A binder to this site on a bleomycin resistance family protein, from a bacterium of the candidate phyla, faces a surface of mixed chemistry. The target's strands carry leucine, isoleucine, phenylalanine and methionine alongside acidic and polar residues, and nearby loops add threonines and a lysine. Covering nonpolar groups is generally favorable, but polar groups that lose their water need new partners.

The target sequence is: MTKLTGITTELMVDDMEKSIDFYREVLGFKIILSEPKSDPFFVILQNGKVDLMLYQRKQFAEEIPSFKKIPVGGSIALYIGVENITSFFDDIKSKVKIIQPLHKTGYGSVEFSCEDYNGYLLMFHEGN

The starting binder is a nanobody (VHH): EVQLVESGGGLVQAGGSLRLSCVASGINLSLNPMAWYRQPPGNERDWVATIFKNLTGYADSVKGRFTVSRDNAKNTLYLQMNSLEPEDTATYYCWDLLRKIWGQGTLVTVSS

This is the structural model for those sequences.
């Protein structure tokens, strides 16, 4: 039986500079790889244990031609664990488009969600 | 069992060189994005270098002095550290981004 060994997220973006600015300035991510080193079309971002790859449409579509016409911000949600979610929400709520405000769930977590610069849904959670 | 084991740390004088190794067992590293981090005494882990396929990235504090590389036949990640400074003193860890696992760490001490 085949065993999968890991996963990482690779998001297509149209405006790399604005996308990087959002993750770095609003969500505290750091760039840990850029290609090329200036004006990159591909980056790896990290905050704690969370890794995220951003890939510019032009170069991504060279690998996957069907991506030429697919809109960014598709039908996915990134479910992201965070520490001190109330403080985090207060810090960023005026800087982002909030989709679900901070709330307690029926299964023991506190959550909120927002869109990133491209419209990808980010769902932040912290459990008891 | 999947493990990452770092080695090659030790005591070195400022201006010297060391090469660290990170050997994987139970996993093939060939295509995984991998990184080196370091934790100075009493501080948080700081990013040092990343390798993914043939691409590399470096923190500004080590750029031009450190080189990350990979030998797929030996399933080993390397960090060549040249022109070492006392500020490079730290425990160095390798990190597998796909599996979210750390190695055990190897201590590097740079004396003046």
């Amino acid at each position: 039986m085949t065993k999968l060994t890991g996963i990482t997220t690779e998001l297509m973006v149209d405006d790399m500079e604005k996308s990087i600015d959002f993750y770095r300035e609003v969500l505290g991510f750091k760039i840990i790889l850029s290609e090329p080193k200036s004006d990159p079309f591909f980056v790896i971002l990290q905050n704690g244990k969370v890794d995220l790859m951003l890939y510019q449409r032009k170069q991504f579509a060279e690998e996957i031609p069907s991506f030429k016409k697919i809109p960014v911000g598709g039908s996915i949600a990134l479910y992201i664990g965070v520490e001190n979610i109330t403080s985090f929400f207060d810090d960023i709520k005026s800087k982002v488009k909030i989709i679900q405000p901070l709330h307690k769930t029926g299964y023991g977590s506190v959550e909120f969600s927002c869109e990133d610069y491209n419209g990808y849904l980010l769902m932040f959670h912290e459990g008891n | 069992e999947v493990q990452l084991v770092e080695s090659g740390g030790g005591l070195v004088q400022a201006g010297g060189s060391l090469r660290l190794s990170c050997v994987a067992s139970g996993i093939n590293l060939s295509l995984n994005p991998m990184a080196w981090y370091r934790q100075p005494p009493g501080n948080e882990r700081d990013w040092v270098a990343t390798i993914f396929k043939n691409l590399t990235g470096y923190a500004d504090s080590v750029k031009g002095r450190f080189t990350v590389s990979r030998d797929n036949a030996k399933n080993t990640l390397y960090l060549q550290m040249n022109s070492l400074e006392p500020e490079d003193t730290a425990t160095y860890y390798c990190w597998d981004l796909l599996r979210k696992i750390w190695g055990q760490g190897t201590l590097v001490t740079v004396s003046s």

All structures and changes in binding described here are predictions of a computational model, not experimental observations. Residues are numbered sequentially along each chain, without an antibody numbering scheme.

In the starting model, the binder's CDR2 loop rests on the strands through Thr50, Phe52 and Leu55, while Pro33 of CDR1 touches target Met53. From the framework, Trp47 lies against target Ile32 and Tyr37 hydrogen-bonds to target Gln46. CDR3 reaches target Thr5, Thr8 and Asp51. Each variant is made from the best design so far, called the parent, and compared with it.

## Variant 1: W95Q

Binder Trp95, in CDR3, only grazes target Gln46 and Asp51. With glutamine in its place, the variant is predicted to bind worse, and the parent stays.

The model cannot place this variant reliably, so there are no new contacts to interpret. Since the tryptophan touches so little of the target, its role may be to support the binder's own loop.

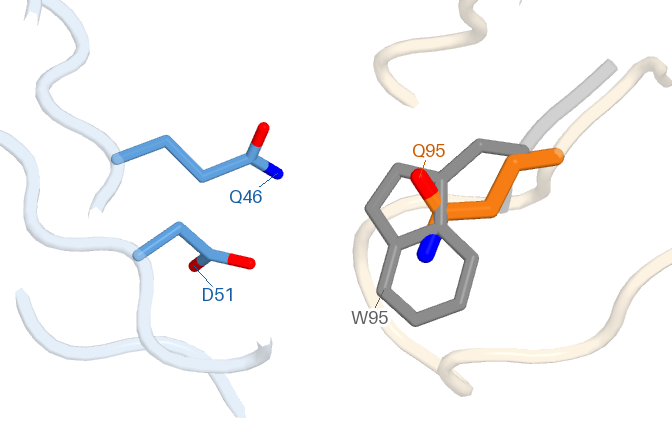
W95Q beside target Gln46 and Asp51, with the old side chain in gray, the new one in orange and target residues in blue. Throughout, dashed lines are the polar contacts of just the one model drawn; only those that persist from model to model count as bonds in the text.

## Variant 2: F52N

Binder Phe52, in CDR2, sits against target Phe42, Ile44 and Met53. Predicted affinity decreases sharply when it becomes asparagine, and the mutation is dropped.

No dependable bound arrangement emerges. A small polar amide is probably a poor substitute for a broad ring on this hydrophobic patch.

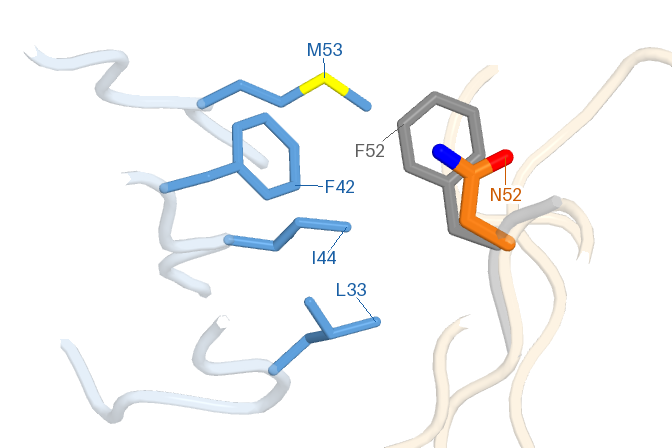
F52N laid onto the parent's pose, with target Leu33, Phe42, Ile44 and Met53.

## Variant 3: L55V

Also in CDR2, Leu55 contacts target Leu33 and Glu35. The valine variant comes out far behind in the prediction and is set aside.

Its position on the target is uncertain. Valine is still hydrophobic, but it is shorter and branches closer to the backbone, so it may fall short of the target or strain the loop.

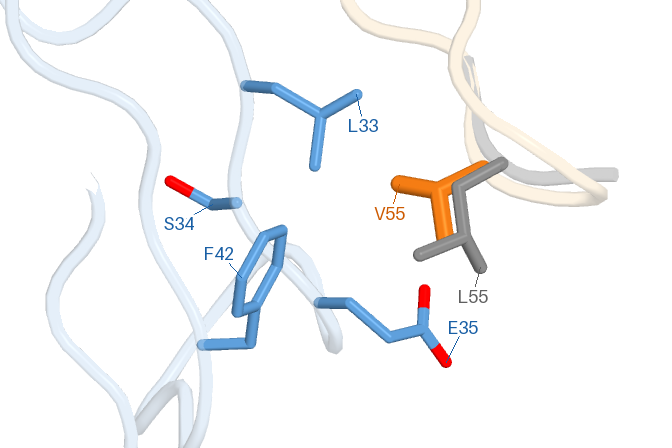
L55V superimposed on the parent's pose, near target Leu33, Ser34, Glu35 and Phe42.

## Variant 4: G57S

Binder Gly57, in CDR2, has no side chain and only brushes target Ile32. With serine there, the modelled interface improves, and this variant becomes the parent.

Ser57 rests against target Leu33 and hydrogen-bonds to the backbone of target Ser34. Elsewhere, binder Leu97 gains contact with target Ile32, while binder Pro33 loses target Met53. The likely benefit is that a small polar residue both fills space and gives the strand's backbone a partner.

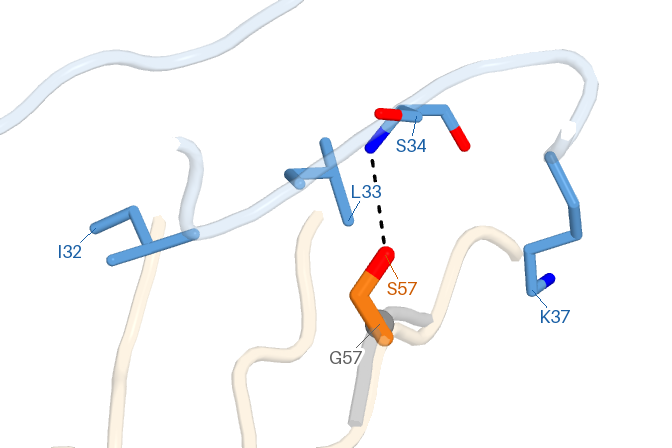
G57S with target Ile32, Leu33, Ser34 and Lys37.

## Variant 5: L55I

Binder Leu55, still against target Leu33 and Glu35, changes to its isomer isoleucine. Predicted affinity is essentially unchanged, so the parent keeps leucine.

Ile55 touches the same target residues. Because isoleucine branches near the backbone as valine does, valine's problem was more likely its size than its branching, although it was tried in a different parent.

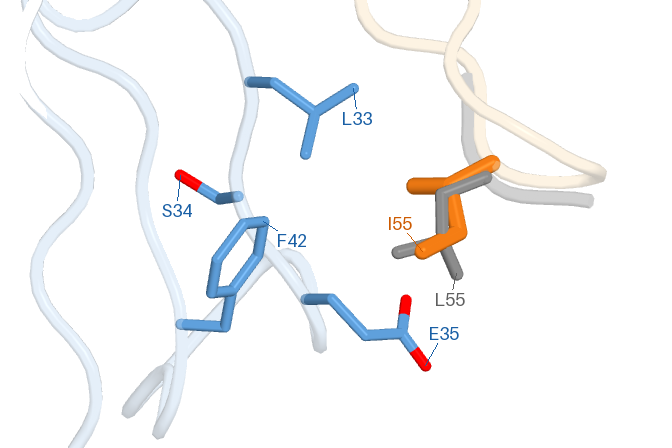
L55I with target Leu33, Ser34, Glu35 and Phe42.

## Variant 6: L55Q

Here glutamine replaces the binder leucine that lies on target Leu33 and Glu35. The result is a much poorer predicted binder, which is not carried forward.

The model finds no convincing placement for it. Glutamine is long enough, so the probable cost is its polar amide next to a nonpolar part of the target.

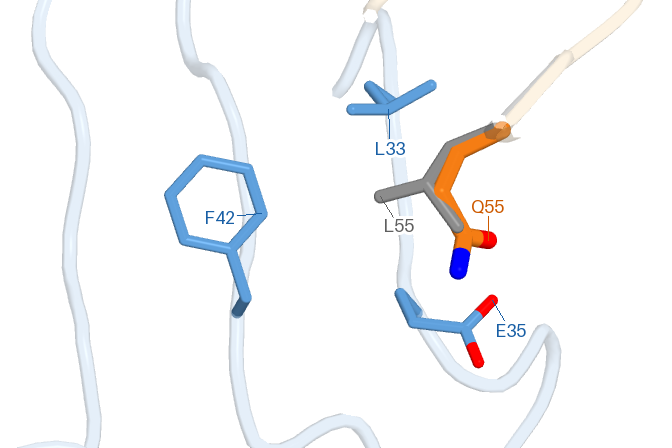
L55Q laid onto the parent's pose, with target Leu33, Glu35 and Phe42.

## Variant 7: L55M

Methionine now replaces binder Leu55 over target Leu33 and Glu35. This variant comes out ahead in the prediction and takes over as parent.

Met55 keeps those contacts and also reaches target Phe42. Its flexible, unbranched chain seems to extend the hydrophobic packing, and sulfur often sits well against aromatic rings. Together, the substitutions here suggest a need for both reach and nonpolar character.

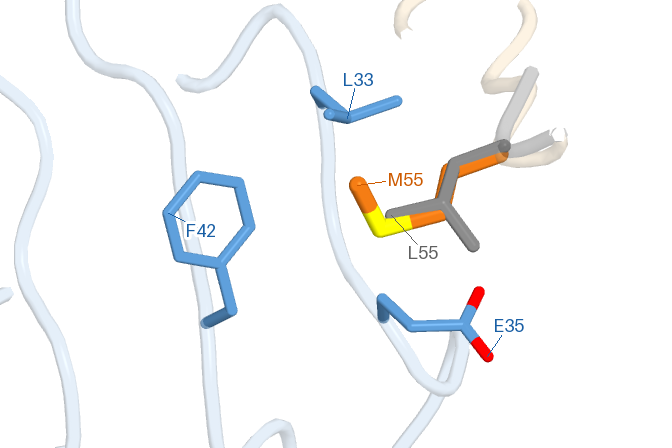
L55M with target Leu33, Glu35 and Phe42.

## Variant 8: L98T

In the current parent, Leu98 of CDR3 lies along the target loop at Gly6 and Ile7. Threonine leaves predicted binding about level, and the parent is retained.

Thr98 preserves these contacts and adds a hydrogen bond to target Thr8, while binder Pro33 picks up target Ile44. The new bond may only repay the cost of shedding water and giving up leucine's nonpolar surface.

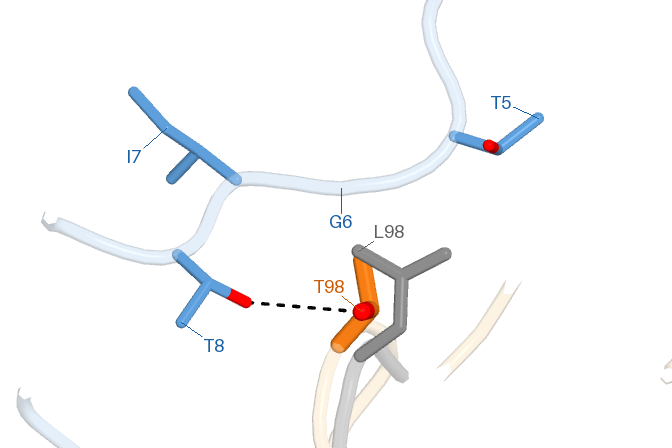
L98T beside target Thr5, Gly6, Ile7 and Thr8.

## Variant 9: K100W

Binder Lys100, in CDR3, forms a salt bridge with target Asp51, and it also leans on target Lys49 and hydrogen-bonds to that residue's backbone. With tryptophan, the modelled interface deteriorates greatly, so lysine stays.

Trp100 makes only glancing contact with target Ile7, Lys49 and Asp51. The neutral ring cannot form a salt bridge, and its bulk apparently brings too little packing to compensate.

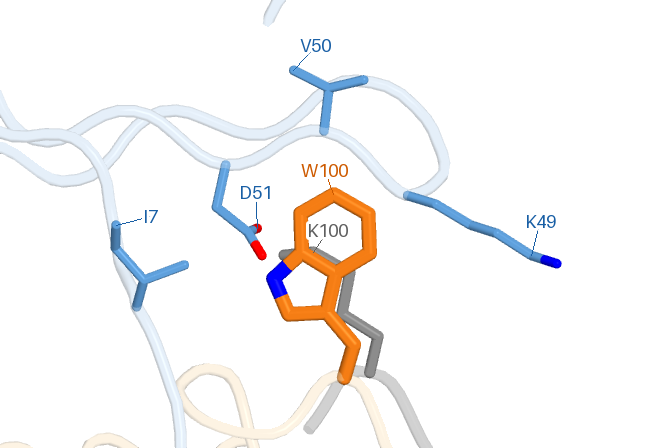
K100W with target Ile7, Lys49, Val50 and Asp51.

## Variant 10: L98N+R99M

Two CDR3 residues change together: Leu98, which touches target Gly6 and Ile7, and Arg99, which touches target Thr5. Predicted affinity increases, and both mutations pass into the parent.

Asn98 keeps the loop contacts and hydrogen-bonds to target Thr8, Met99 stays on target Thr5, and binder Pro33 gains target Ile44. Threonine at position 98 also made such a bond without a predicted gain, so the bond alone is an incomplete explanation. Asparagine's geometry, the loss of arginine's charge or both may help, but neither mutation is tested alone.

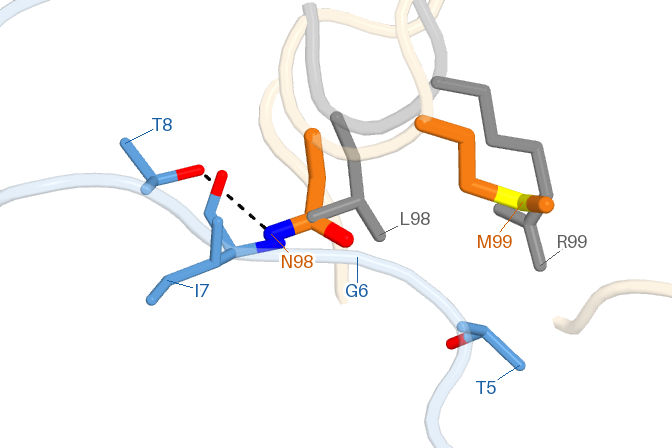
L98N+R99M along target Thr5, Gly6, Ile7 and Thr8.

## Variant 11: T50I

Binder Thr50, in CDR2, hydrogen-bonds to the backbone of target Ile32 and contacts target Leu33. The isoleucine variant is predicted to bind far worse and is discarded.

Ile50 touches both residues but has no hydroxyl for the bond. Binder Ser57 switches its backbone partner from target Ser34 to Ile32, and binder Phe52 loses the contact it has in the parent with target Leu33. The threonine probably helps align CDR2 with the strand.

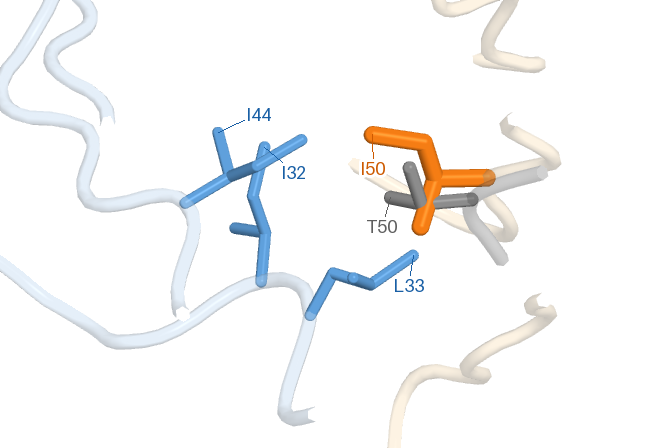
T50I with target Ile32, Leu33 and Ile44.

## Variant 12: P33R+S57A

Binder Pro33 rests on target Ile44, while binder Ser57 touches target Leu33 and bonds to the backbone of Ser34. Changing them to arginine and alanine puts the variant far behind in the prediction, and neither mutation is kept.

The model settles on no trustworthy complex. Arginine would bring a large charged group to a hydrophobic patch, and alanine lacks serine's hydroxyl. Either or both could be responsible.

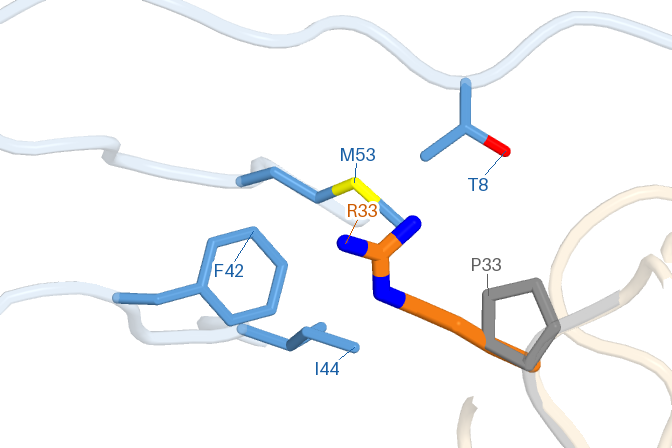
P33R, from the double mutant laid onto the parent's pose, with target Thr8, Phe42, Ile44 and Met53.

## Variant 13: F52M

Binder Phe52 now lies among target Leu33, Phe42 and Met53. Methionine there makes a poorer predicted binder, so phenylalanine remains.

Met52 reaches the same residues, though binder Pro33 loses target Ile44. Taken with the asparagine result, this suggests that hydrophobicity is only part of the requirement, and that a flat, rigid ring fills the space better than a flexible chain.

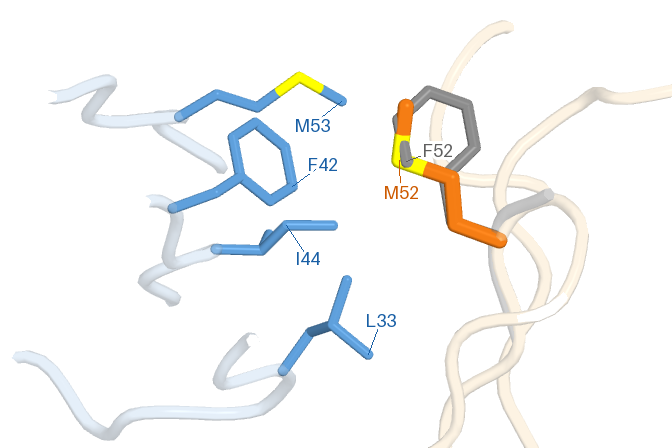
F52M with target Leu33, Phe42, Ile44 and Met53.

## Variant 14: L97Y

Leu97, in the binder's CDR3, contacts target Asp51. On mutation to tyrosine, predicted affinity decreases steeply, and the parent stands.

Tyr97 touches target Ile32 as well as Asp51, and binder Pro33 gains target Met53. These added contacts do not explain the loss. The larger ring may crowd the site or shield the aspartate from water.

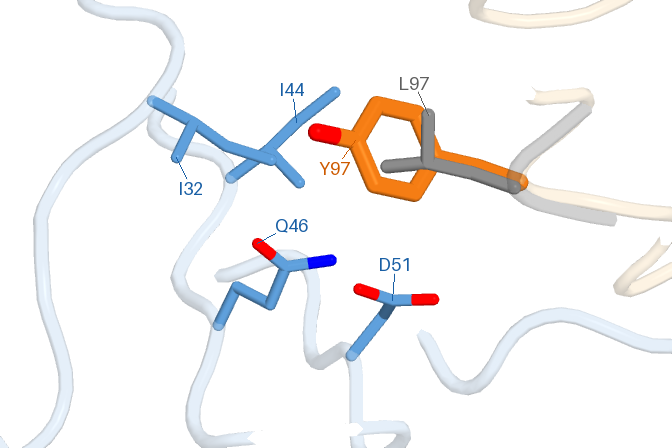
L97Y with target Ile32, Ile44, Gln46 and Asp51.

## Variant 15: P33I+L97I

Binder Pro33, on target Ile44, and binder Leu97, on target Asp51, both become isoleucine. The modelled interface deteriorates, and the pair is left out.

Each new residue keeps its predecessor's partner, but binder Phe52 loses target Met53 and binder Asn98 loses target Gly6. The altered shapes may nudge other contacts out of place, though the effect cannot be assigned to either mutation.

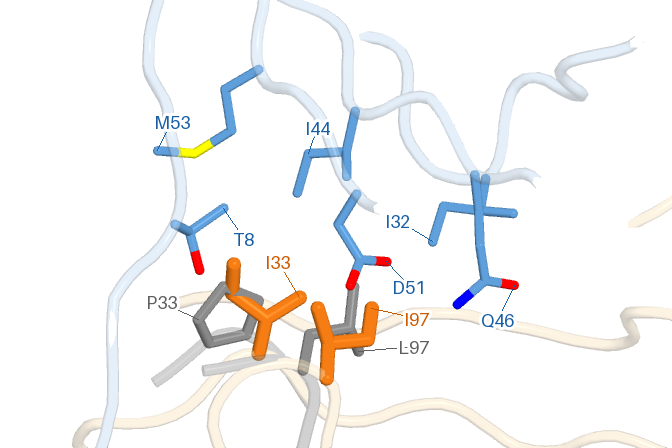
P33I+L97I with target Thr8, Ile32, Ile44, Gln46, Asp51 and Met53.

## Variant 16: S57T

Binder Ser57 contacts target Leu33 and bonds to the backbone of target Ser34. The threonine variant is predicted to bind about equally well, and serine is retained.

Thr57 preserves these interactions and also touches target Ile32. The shared hydroxyl seems to be what matters, with the extra methyl group merely tolerated.

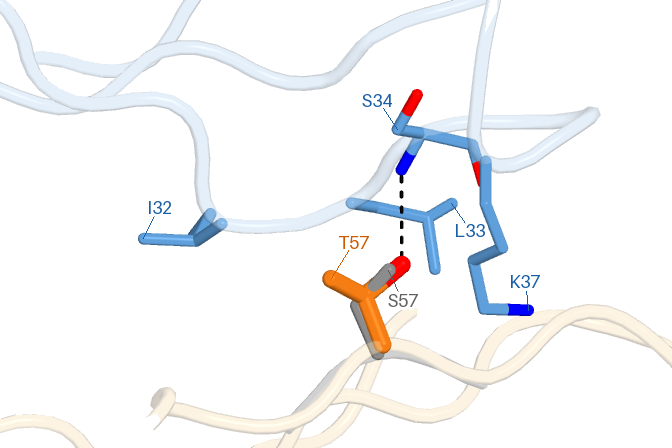
S57T with target Ile32, Leu33, Ser34 and Lys37.

## What the target wants from a binder

The best design is variant 10, which carries L55M+G57S+L98N+R99M relative to the start. It is predicted to bind far better than the starting nanobody, and its interface is modelled with confidence.

Its sequence is: EVQLVESGGGLVQAGGSLRLSCVASGINLSLNPMAWYRQPPGNERDWVATIFKNMTSYADSVKGRFTVSRDNAKNTLYLQMNSLEPEDTATYYCWDLNMKIWGQGTLVTVSS

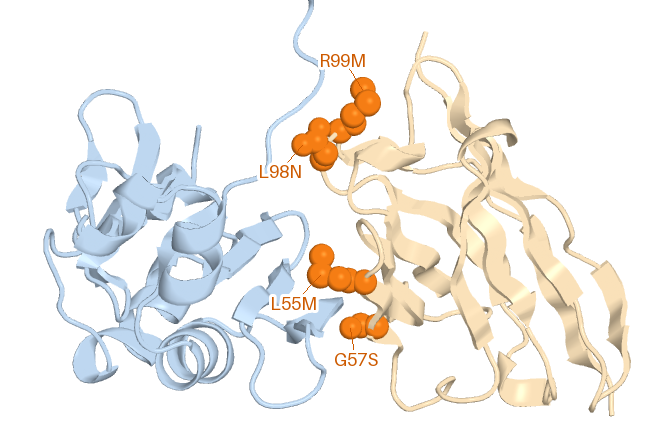
The final complex, with the target in pale blue, the binder in pale orange and the side chains that differ from the start as orange spheres.

On the hydrophobic patch around target Leu33, Phe42 and Met53, the predictions favor phenylalanine at binder position 52 and a long nonpolar side chain at 55, with methionine the best of those tried. Beside them, they favor small hydroxyl-bearing residues that bond to the target's backbone: threonine at 50 and serine or threonine at 57. Binder Tyr37 and Trp47 keep their partners, target Gln46 and Ile32, but are never varied.

In CDR3, the predictions favor Lys100 opposite target Asp51, leucine at 97, and the pair Asn98 and Met99 along the target loop from Thr5 to Thr8. Proline remains the choice at binder position 33, although its replacements appear only in double mutants.

The predictions argue against short or polar side chains at binder positions 52 and 55, a bulky ring at 97, and trading the hydroxyl at 50 or the charge at 100 for nonpolar bulk. They favor added packing where it leaves the backbone hydrogen bonds and the salt bridge in place, and even then, touching more of the target does not guarantee a better predicted binder.